# Antibody Fv variants against Replication initiator protein A domain protein

The target was the Replication initiator protein A domain protein from Dialister.

Target sequence: MGGKARKPFPPWQSSRKDDGFNMLSNTLTHSEAFRCLSGKQKSLYLLCMQQLRAVMNPRKIYPSVDQVCRDDTFFLTFSTACNDGLYKVKSESTFRRDMAKLQEVGLIRCISNGKNRRIKSVYQMSSGWQAYKLENTLAK

Starting Fv, with heavy (H:) and light (L:) chains each numbered sequentially: VH: QVQLVQSGAEVKKPGASVKVSCKASGYPFKVLPIHWVRQAPGQGLEWMGYINPQTGSTKYNEKFKGKATMTSDTSASTAYMELSSLRSDDTAVYYCARSAISNNALDYWGQGTTVTVSS VL: DIVMTQSPSTLSASVGDRVTITCKASQSVDNFLAWYQQKPGKAPKLLISDATKLASGVPSRFSGSGSGTEFTLTISSLQPDDFATYFCQQSLLLPSTFGQGTKLEIK

In silico complex, binder last:
Amino acid sequence: MGGKARKPFPPWQSSRKDDGFNMLSNTLTHSEAFRCLSGKQKSLYLLCMQQLRAVMNPRKIYPSVDQVCRDDTFFLTFSTACNDGLYKVKSESTFRRDMAKLQEVGLIRCISNGKNRRIKSVYQMSSGWQAYKLENTLAK
Amino acid sequence: QVQLVQSGAEVKKPGASVKVSCKASGYPFKVLPIHWVRQAPGQGLEWMGYINPQTGSTKYNEKFKGKATMTSDTSASTAYMELSSLRSDDTAVYYCARSAISNNALDYWGQGTTVTVSS
Amino acid sequence: DIVMTQSPSTLSASVGDRVTITCKASQSVDNFLAWYQQKPGKAPKLLISDATKLASGVPSRFSGSGSGTEFTLTISSLQPDDFATYFCQQSLLLPSTFGQGTKLEIK
Repeated sequence: MGGKARKPFPPWQSSRKDDGFNMLSNTLTHSEAFRCLSGKQKSLYLLCMQQLRAVMNPRKIYPSVDQVCRDDTFFLTFSTACNDGLYKVKSESTFRRDMAKLQEVGLIRCISNGKNRRIKSVYQMSSGWQAYKLENTLAK
Repeated sequence: QVQLVQSGAEVKKPGASVKVSCKASGYPFKVLPIHWVRQAPGQGLEWMGYINPQTGSTKYNEKFKGKATMTSDTSASTAYMELSSLRSDDTAVYYCARSAISNNALDYWGQGTTVTVSS
Repeated sequence: DIVMTQSPSTLSASVGDRVTITCKASQSVDNFLAWYQQKPGKAPKLLISDATKLASGVPSRFSGSGSGTEFTLTISSLQPDDFATYFCQQSLLLPSTFGQGTKLEIK
């Protein structure tokens, strides 16, 4: 990327020549962590990745929270997920369970709960998925 | 199997320093934080800080800032904690422990390293 | 710092008893609460994460409950192997803090 000209997006990928994107590596998509997710949970992970480029992000709002890990933090509220069209307004418990699943498999981590301070919770992208193994394949 | 193996017991005089090692095996070392926890004789557990081996980033309990220095060597799958300017009240067992995959709970612990500071 | 207060400090019980240990946080830690068991001369062992999630290999007689500021560790039928010291830990806010411990002794 640095020092090499980037190939144009093919027309089926973008209507723009200089467009943002999010990478999904094959090792991630083929991992036990990713493969055990439902389709909606995979879509929720994509939404989390999109938040890394959001104008409002934890690094700009709460520097003390992001002090050690300054990159790869984001907010994602239920309202944002509904506005994206991924969840209906009455499905907050499903959203919470799906976010918890992403944490369980090591794709994201909650690093600050803002509920009691009436601020947004802060999440971080995690490498922990590389250590995740499916417990159902090892049942008993 | 995930395992954290710490360096052996140390006896030091006041003013010296000590560097405790914590060698990890059974998982990709750099993908989960390593925490350090101390336990003074007859006392409870006290969180000292953590290191993210992937980035080298650290976070210290303010109580130990300037006392403890946490580092890691990814090629050796080993975390280190150095204690400087030792005093008798630094006498304790020092544990390393790994963050769980899904949360900040400490799911695997080293066996502990006893550091004794006496004149 | 969030102060974690355990009660009781010492608990005497017999094999087969149901025991409960309580952990109170000085402010809400939501569900960022773990329980550990420690035997003399040994490292702590994780029992429960996220207030209620049983760790791998931990017997089902252990369970955790609570959220916010009050948490309970329950052993449904005490076994000889369960006599140890138990610690809670909050991991929501830095510095992470432990409770002072509860020593479970044979009656």

Every structure and every effect on binding described here was predicted by computation, and none was measured.

## CDR-H3 and CDR-L1

Following H:S99T, predicted binding to the target was essentially unaltered. The serine, in CDR-H3, only grazed Arg109 on a target strand, and threonine, which keeps the hydroxyl and adds a methyl, did likewise. The hydrogen bond from the H:Ala100 backbone to Arg109 was lost, while H:Pro28 gained packing on target Gln130 and L:Asn31 a hydrogen bond to target Asn113. These changes may have offset one another. The starting design remained the reference, meaning the best design so far and the parent of the next variant.

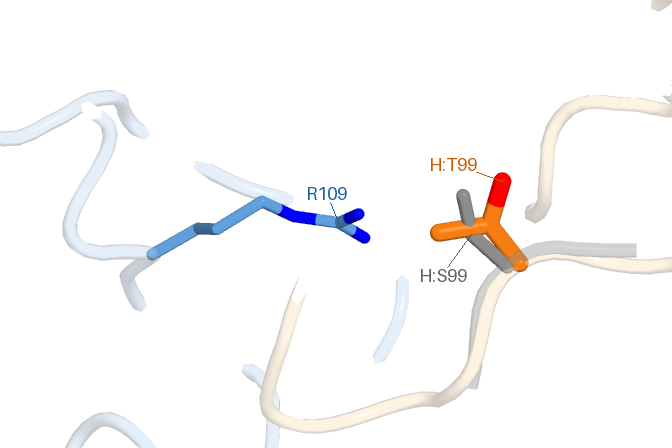
H:S99T beside target Arg109, with the old side chain in gray, the new one in orange and the target in blue. Each close-up shows one of several predicted models, with close polar atoms joined by dashes; a bond that most other predictions lack is treated as absent in the text.

The model suggested that L:S28G left affinity for the target about where it was. This CDR-L1 serine had brushed target Asn116, and glycine made no lasting contact. So faint an interaction was probably worth little. The swap was not kept.

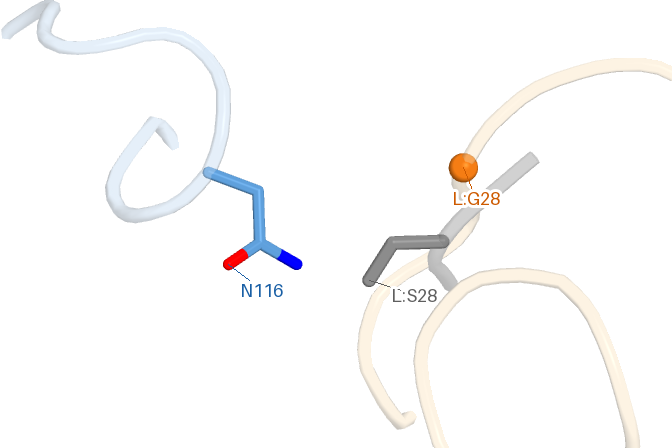
L:S28G, shown with target Asn116.

H:S102Q/L:D30T appeared highly detrimental to predicted binding. In the reference, H:Ser102 of CDR-H3 rested against Glu104 on a target helix, and L:Asp30 of CDR-L1 against Asn113 in a target loop. The variant could not be placed on the target with confidence, so there were no new contacts to read. Glutamine may have been too long for the serine's place, or the aspartate's charge may have mattered, but neither swap was tested alone. Both were dropped.

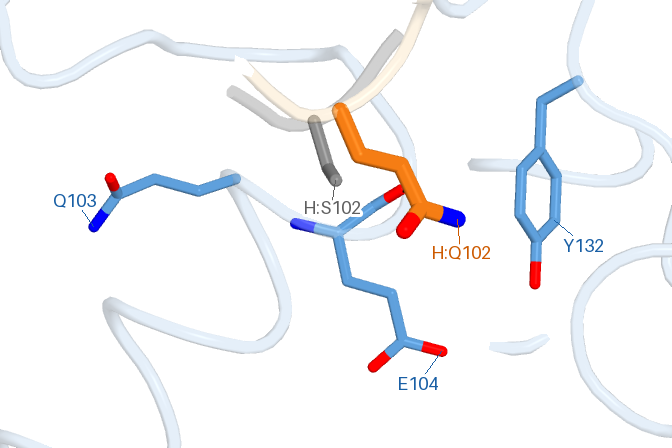
H:S102Q, shown with target Gln103, Glu104 and Tyr132.

## The light-chain loops and the target strand

Following L:P95L, computed binding was greatly enhanced, and the variant became the reference. Neither proline nor leucine at this CDR-L3 position held a steady contact with the target, and the differences lay elsewhere. L:Asp30 gained a hydrogen bond to the backbone of target Asn113 and a salt bridge with target Arg117. H:Leu32 came to rest on target Gly128, while H:Ile101 lost its packing on target Tyr132. Proline restricts the backbone, so replacing it may have let CDR-L3 relax and the whole Fv settle differently on the target.

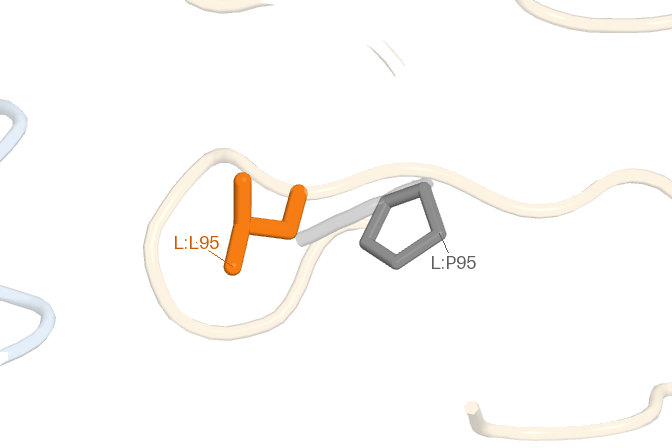
L:P95L, with the old binder laid onto the new pose and no target residue near enough to be drawn.

The model suggested that L:F32L left affinity higher than before. The CDR-L1 phenylalanine had lain across target Cys110, Ile111, Ser112 and Asn113, whereas leucine touched only Ile111 and Ser112. A smaller footprint does not by itself explain a gain. Possibly the more compact side chain kept the useful hydrophobic contact with Ile111 while fitting the strand more easily than a rigid ring. The swap was carried forward alongside L:P95L.

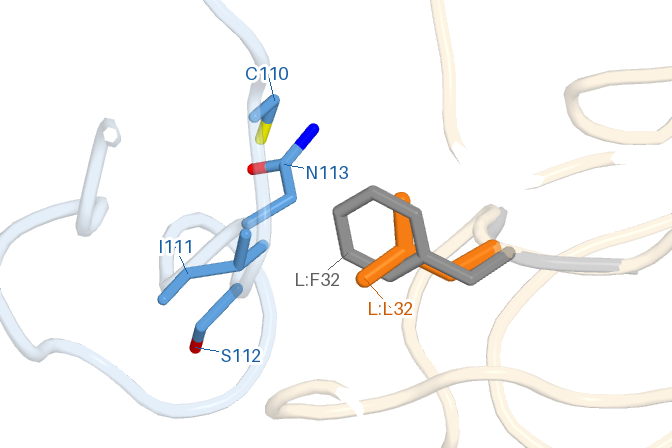
L:F32L, shown with target Cys110, Ile111, Ser112 and Asn113.

## The heavy-chain loops and CDR-L3

H:A100E/H:I101N appeared strongly detrimental to binding in the model. In CDR-H3, the H:Ala100 backbone had hydrogen-bonded to target Arg109, but glutamate hardly reached that arginine despite its opposite charge. H:Ile101 had packed against target Ala131, and asparagine lay against Gly128 of the same helical stretch instead. CDR-H1 also lost the bond from the H:Val31 backbone to target Ser127 and the packing of H:Leu32 on Gly128. Polar groups may have been poorly accommodated at this closely packed site, though the loss could not be divided between the swaps. The reference stood.

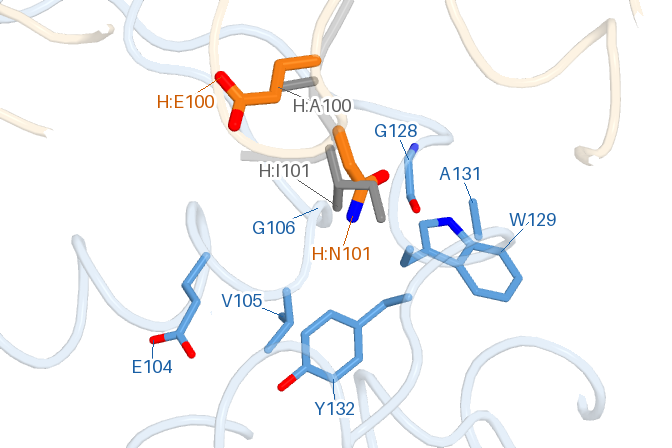
H:A100E/H:I101N, shown with target residues including Glu104, Gly128, Ala131 and Tyr132.

Following H:S99E/L:L94T, predicted binding was about the same. H:Ser99 had by now formed a hydrogen bond to target Arg109, and glutamate replaced it with packing and a salt bridge. In CDR-L3, threonine leaned on target Ile111 as leucine had. The salt bridge may only have repaid the cost of taking a carboxylate out of water, or the two swaps may have cancelled. Neither was kept.

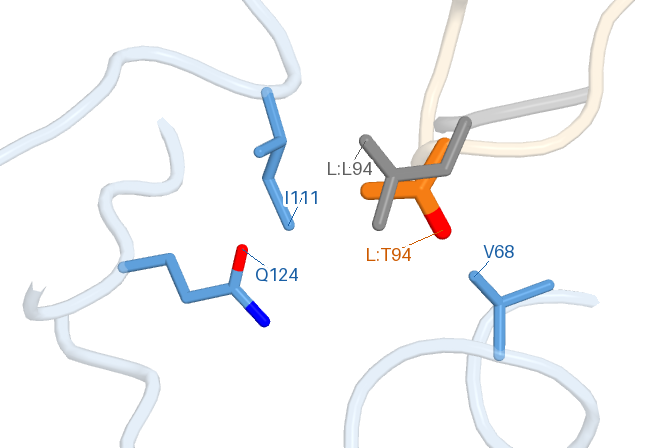
L:L94T, shown with target Val68, Ile111 and Gln124.

The model suggested that H:I101G left affinity far lower than before. Isoleucine's packing on target Ala131 gave way to glancing contacts with target Gln103, Gly106, Arg109, Ser126 and Gly128. The backbones of H:Val31 and H:Asn103 lost their hydrogen bonds to target Ser127 and Arg109 respectively, although H:Asn104 gained one to the backbone of target Cys110. Glycine probably removed a hydrophobic anchor and loosened the loop, and a lost anchor would also fit the earlier variant with asparagine here. Isoleucine was retained.

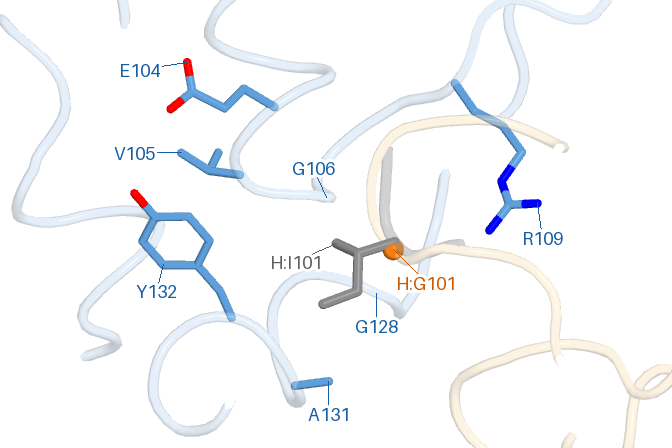
H:I101G, shown with target residues including Gly106, Arg109, Gly128 and Ala131.

H:L32N appeared severely detrimental to modelled binding. This CDR-H1 leucine had covered target Gly128, and with asparagine no reliable pose emerged. A glycine leaves the helix backbone exposed for a nonpolar side chain to lie against, a role for which a polar amide was probably ill suited. The swap was discarded.

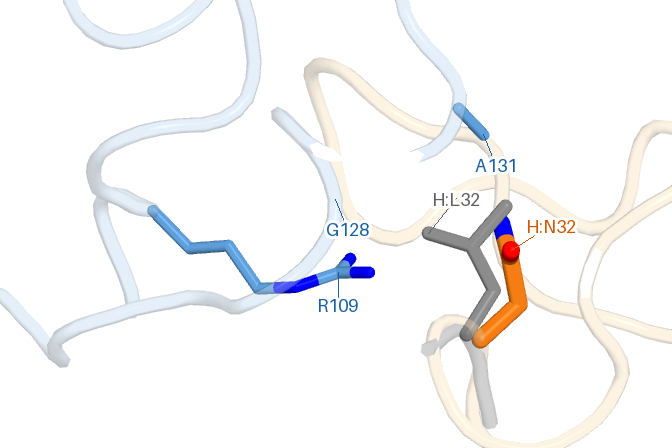
H:L32N, shown with target Arg109, Gly128 and Ala131.

Following H:K59S, computed binding was effectively unchanged. Neither lysine nor serine at this CDR-H2 position engaged the target consistently, which probably explains the tolerance. The hydrogen bond from the H:Val31 backbone to target Ser127 disappeared at no evident cost, suggesting that its loss alone did not account for the earlier large drops. The reference kept its lysine.

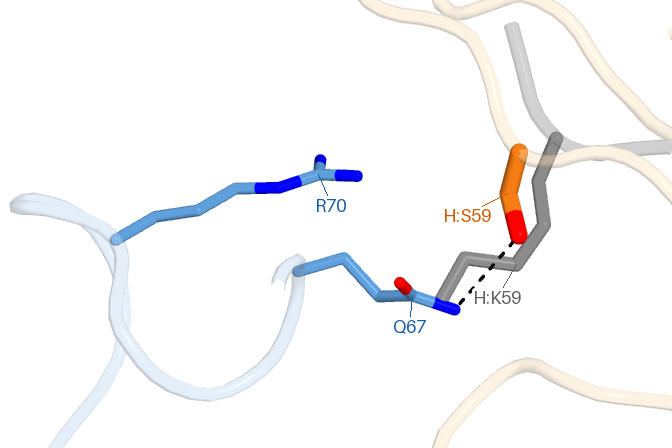
H:K59S, shown with target Gln67 and Arg70.

## CDR-L1, CDR-L3 and CDR-H1

The model suggested that L:S28N left affinity roughly where it was. In the current reference this CDR-L1 serine sat against target Arg117, and asparagine did the same without adding a hydrogen bond. Together with the earlier glycine variant, this pointed to a tolerant position. The swap was not carried forward.

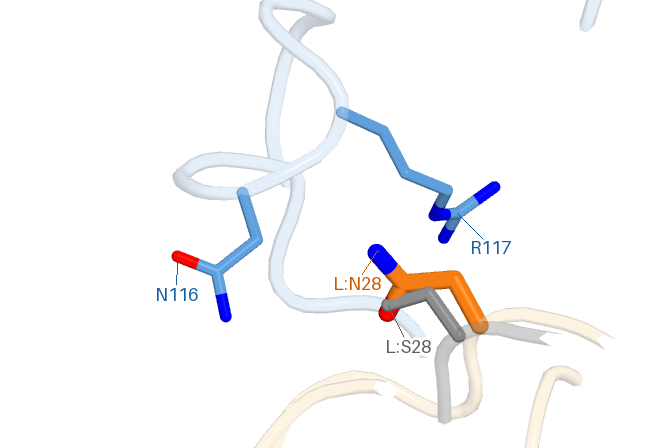
L:S28N, shown with target Asn116 and Arg117.

L:L93R appeared detrimental to predicted binding. The CDR-L3 leucine had packed against target Ile111 and Ser112 while its backbone hydrogen-bonded to that of Ile111. Arginine preserved the backbone bond but gave up the packing and brought a positive charge near target Arg117, which also lost contact with L:Ser28. Charge repulsion and the missing hydrophobic contact probably both contributed. The leucine stayed.

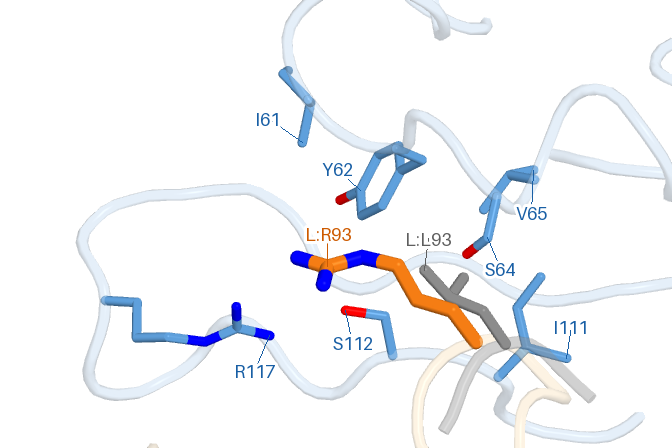
L:L93R, shown with target residues including Ile111, Ser112 and Arg117.

Following H:V31A/L:L92Q, predicted binding was enhanced, and both swaps entered the reference. In CDR-H1, alanine kept valine's backbone hydrogen bonds to target Ser127 and Gly128 and its contact with target Gln130. It no longer packed against Ser127, which H:Gln54 now did. In CDR-L3, glutamine retained leucine's packing on target Ser112 and added a hydrogen bond to it, while L:Ser28 parted from target Arg117. An amide is a natural partner for serine, and alanine may have eased the fit against the helix, but either swap could have supplied the gain.

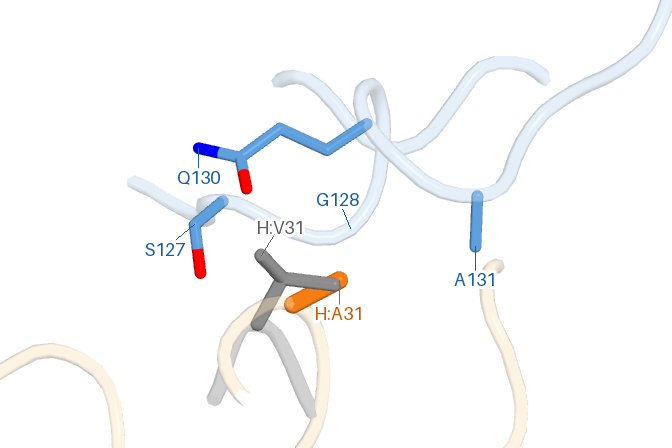
H:V31A, shown with target Ser127, Gly128, Gln130 and Ala131.

The model suggested that L:L32F/L:L94I left affinity lower than before. The restored phenylalanine again spanned target Cys110 to Asn113, and isoleucine met target Ile111 as leucine had. H:Asn104 gained packing on target Arg109, but L:Asn31 lost its hydrogen bond to Asn113, and L:Gln92 lost both its bond and its packing with target Ser112. The ring may have crowded out these polar neighbours, in keeping with the earlier preference for L:Leu32, although an effect of L:L94I could not be excluded. Neither swap was kept.

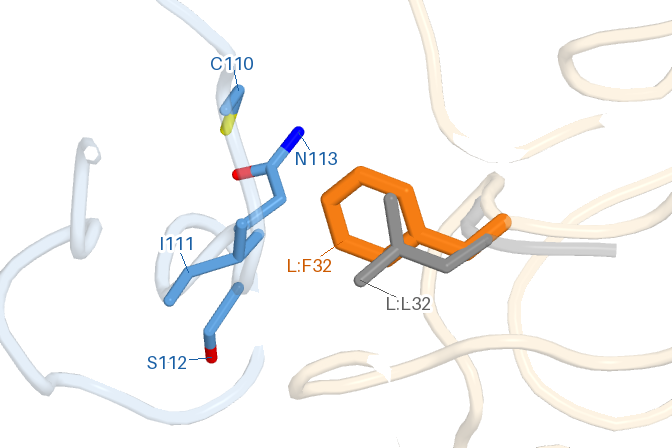
L:L32F, shown with target Cys110, Ile111, Ser112 and Asn113.

## The interface as a whole

The best design of the series carried H:V31A/L:F32L/L:L92Q/L:P95L. It had a confidently modelled interface and was predicted to bind far better than the start.

Its sequence: VH: QVQLVQSGAEVKKPGASVKVSCKASGYPFKALPIHWVRQAPGQGLEWMGYINPQTGSTKYNEKFKGKATMTSDTSASTAYMELSSLRSDDTAVYYCARSAISNNALDYWGQGTTVTVSS VL: DIVMTQSPSTLSASVGDRVTITCKASQSVDNLLAWYQQKPGKAPKLLISDATKLASGVPSRFSGSGSGTEFTLTISSLQPDDFATYFCQQSQLLLSTFGQGTKLEIK

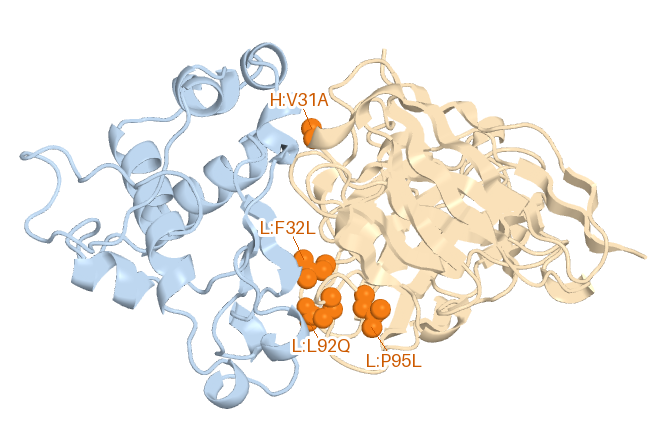
The whole final complex, with the target in pale blue, the binder in pale orange and the side chains that differ from the start as orange spheres.

On the target's helical patch around Gly128 and Ala131, the predictions favored aliphatic side chains at H:Leu32 and H:Ile101. Beside them, the small H:Ala31 was enough, since its hydrogen bonds came from the backbone. Target Arg109 was held by H:Ser99, H:Asn104 and the H:Ala100 backbone, and neither paired variant that offered it a glutamate brought a gain.

Along target Ile111 and Ser112, the predictions favored leucine over phenylalanine at L:32 and over arginine at L:93. The best design surrounded this packing with polar partners: L:Gln92 for target Ser112, L:Asn31 for target Asn113, and the acidic L:Asp30 for Asn113 and target Arg117. Leucine was strongly preferred to proline at L:95, apparently through an indirect effect, while L:28 and H:59 tolerated the swaps tried.

The changes to avoid, as far as the predictions went, were stripping the hydrophobic side chain from H:32 or H:101, placing a bulky ring at L:32, bringing positive charge toward target Arg117, and combining H:S102Q with L:D30T.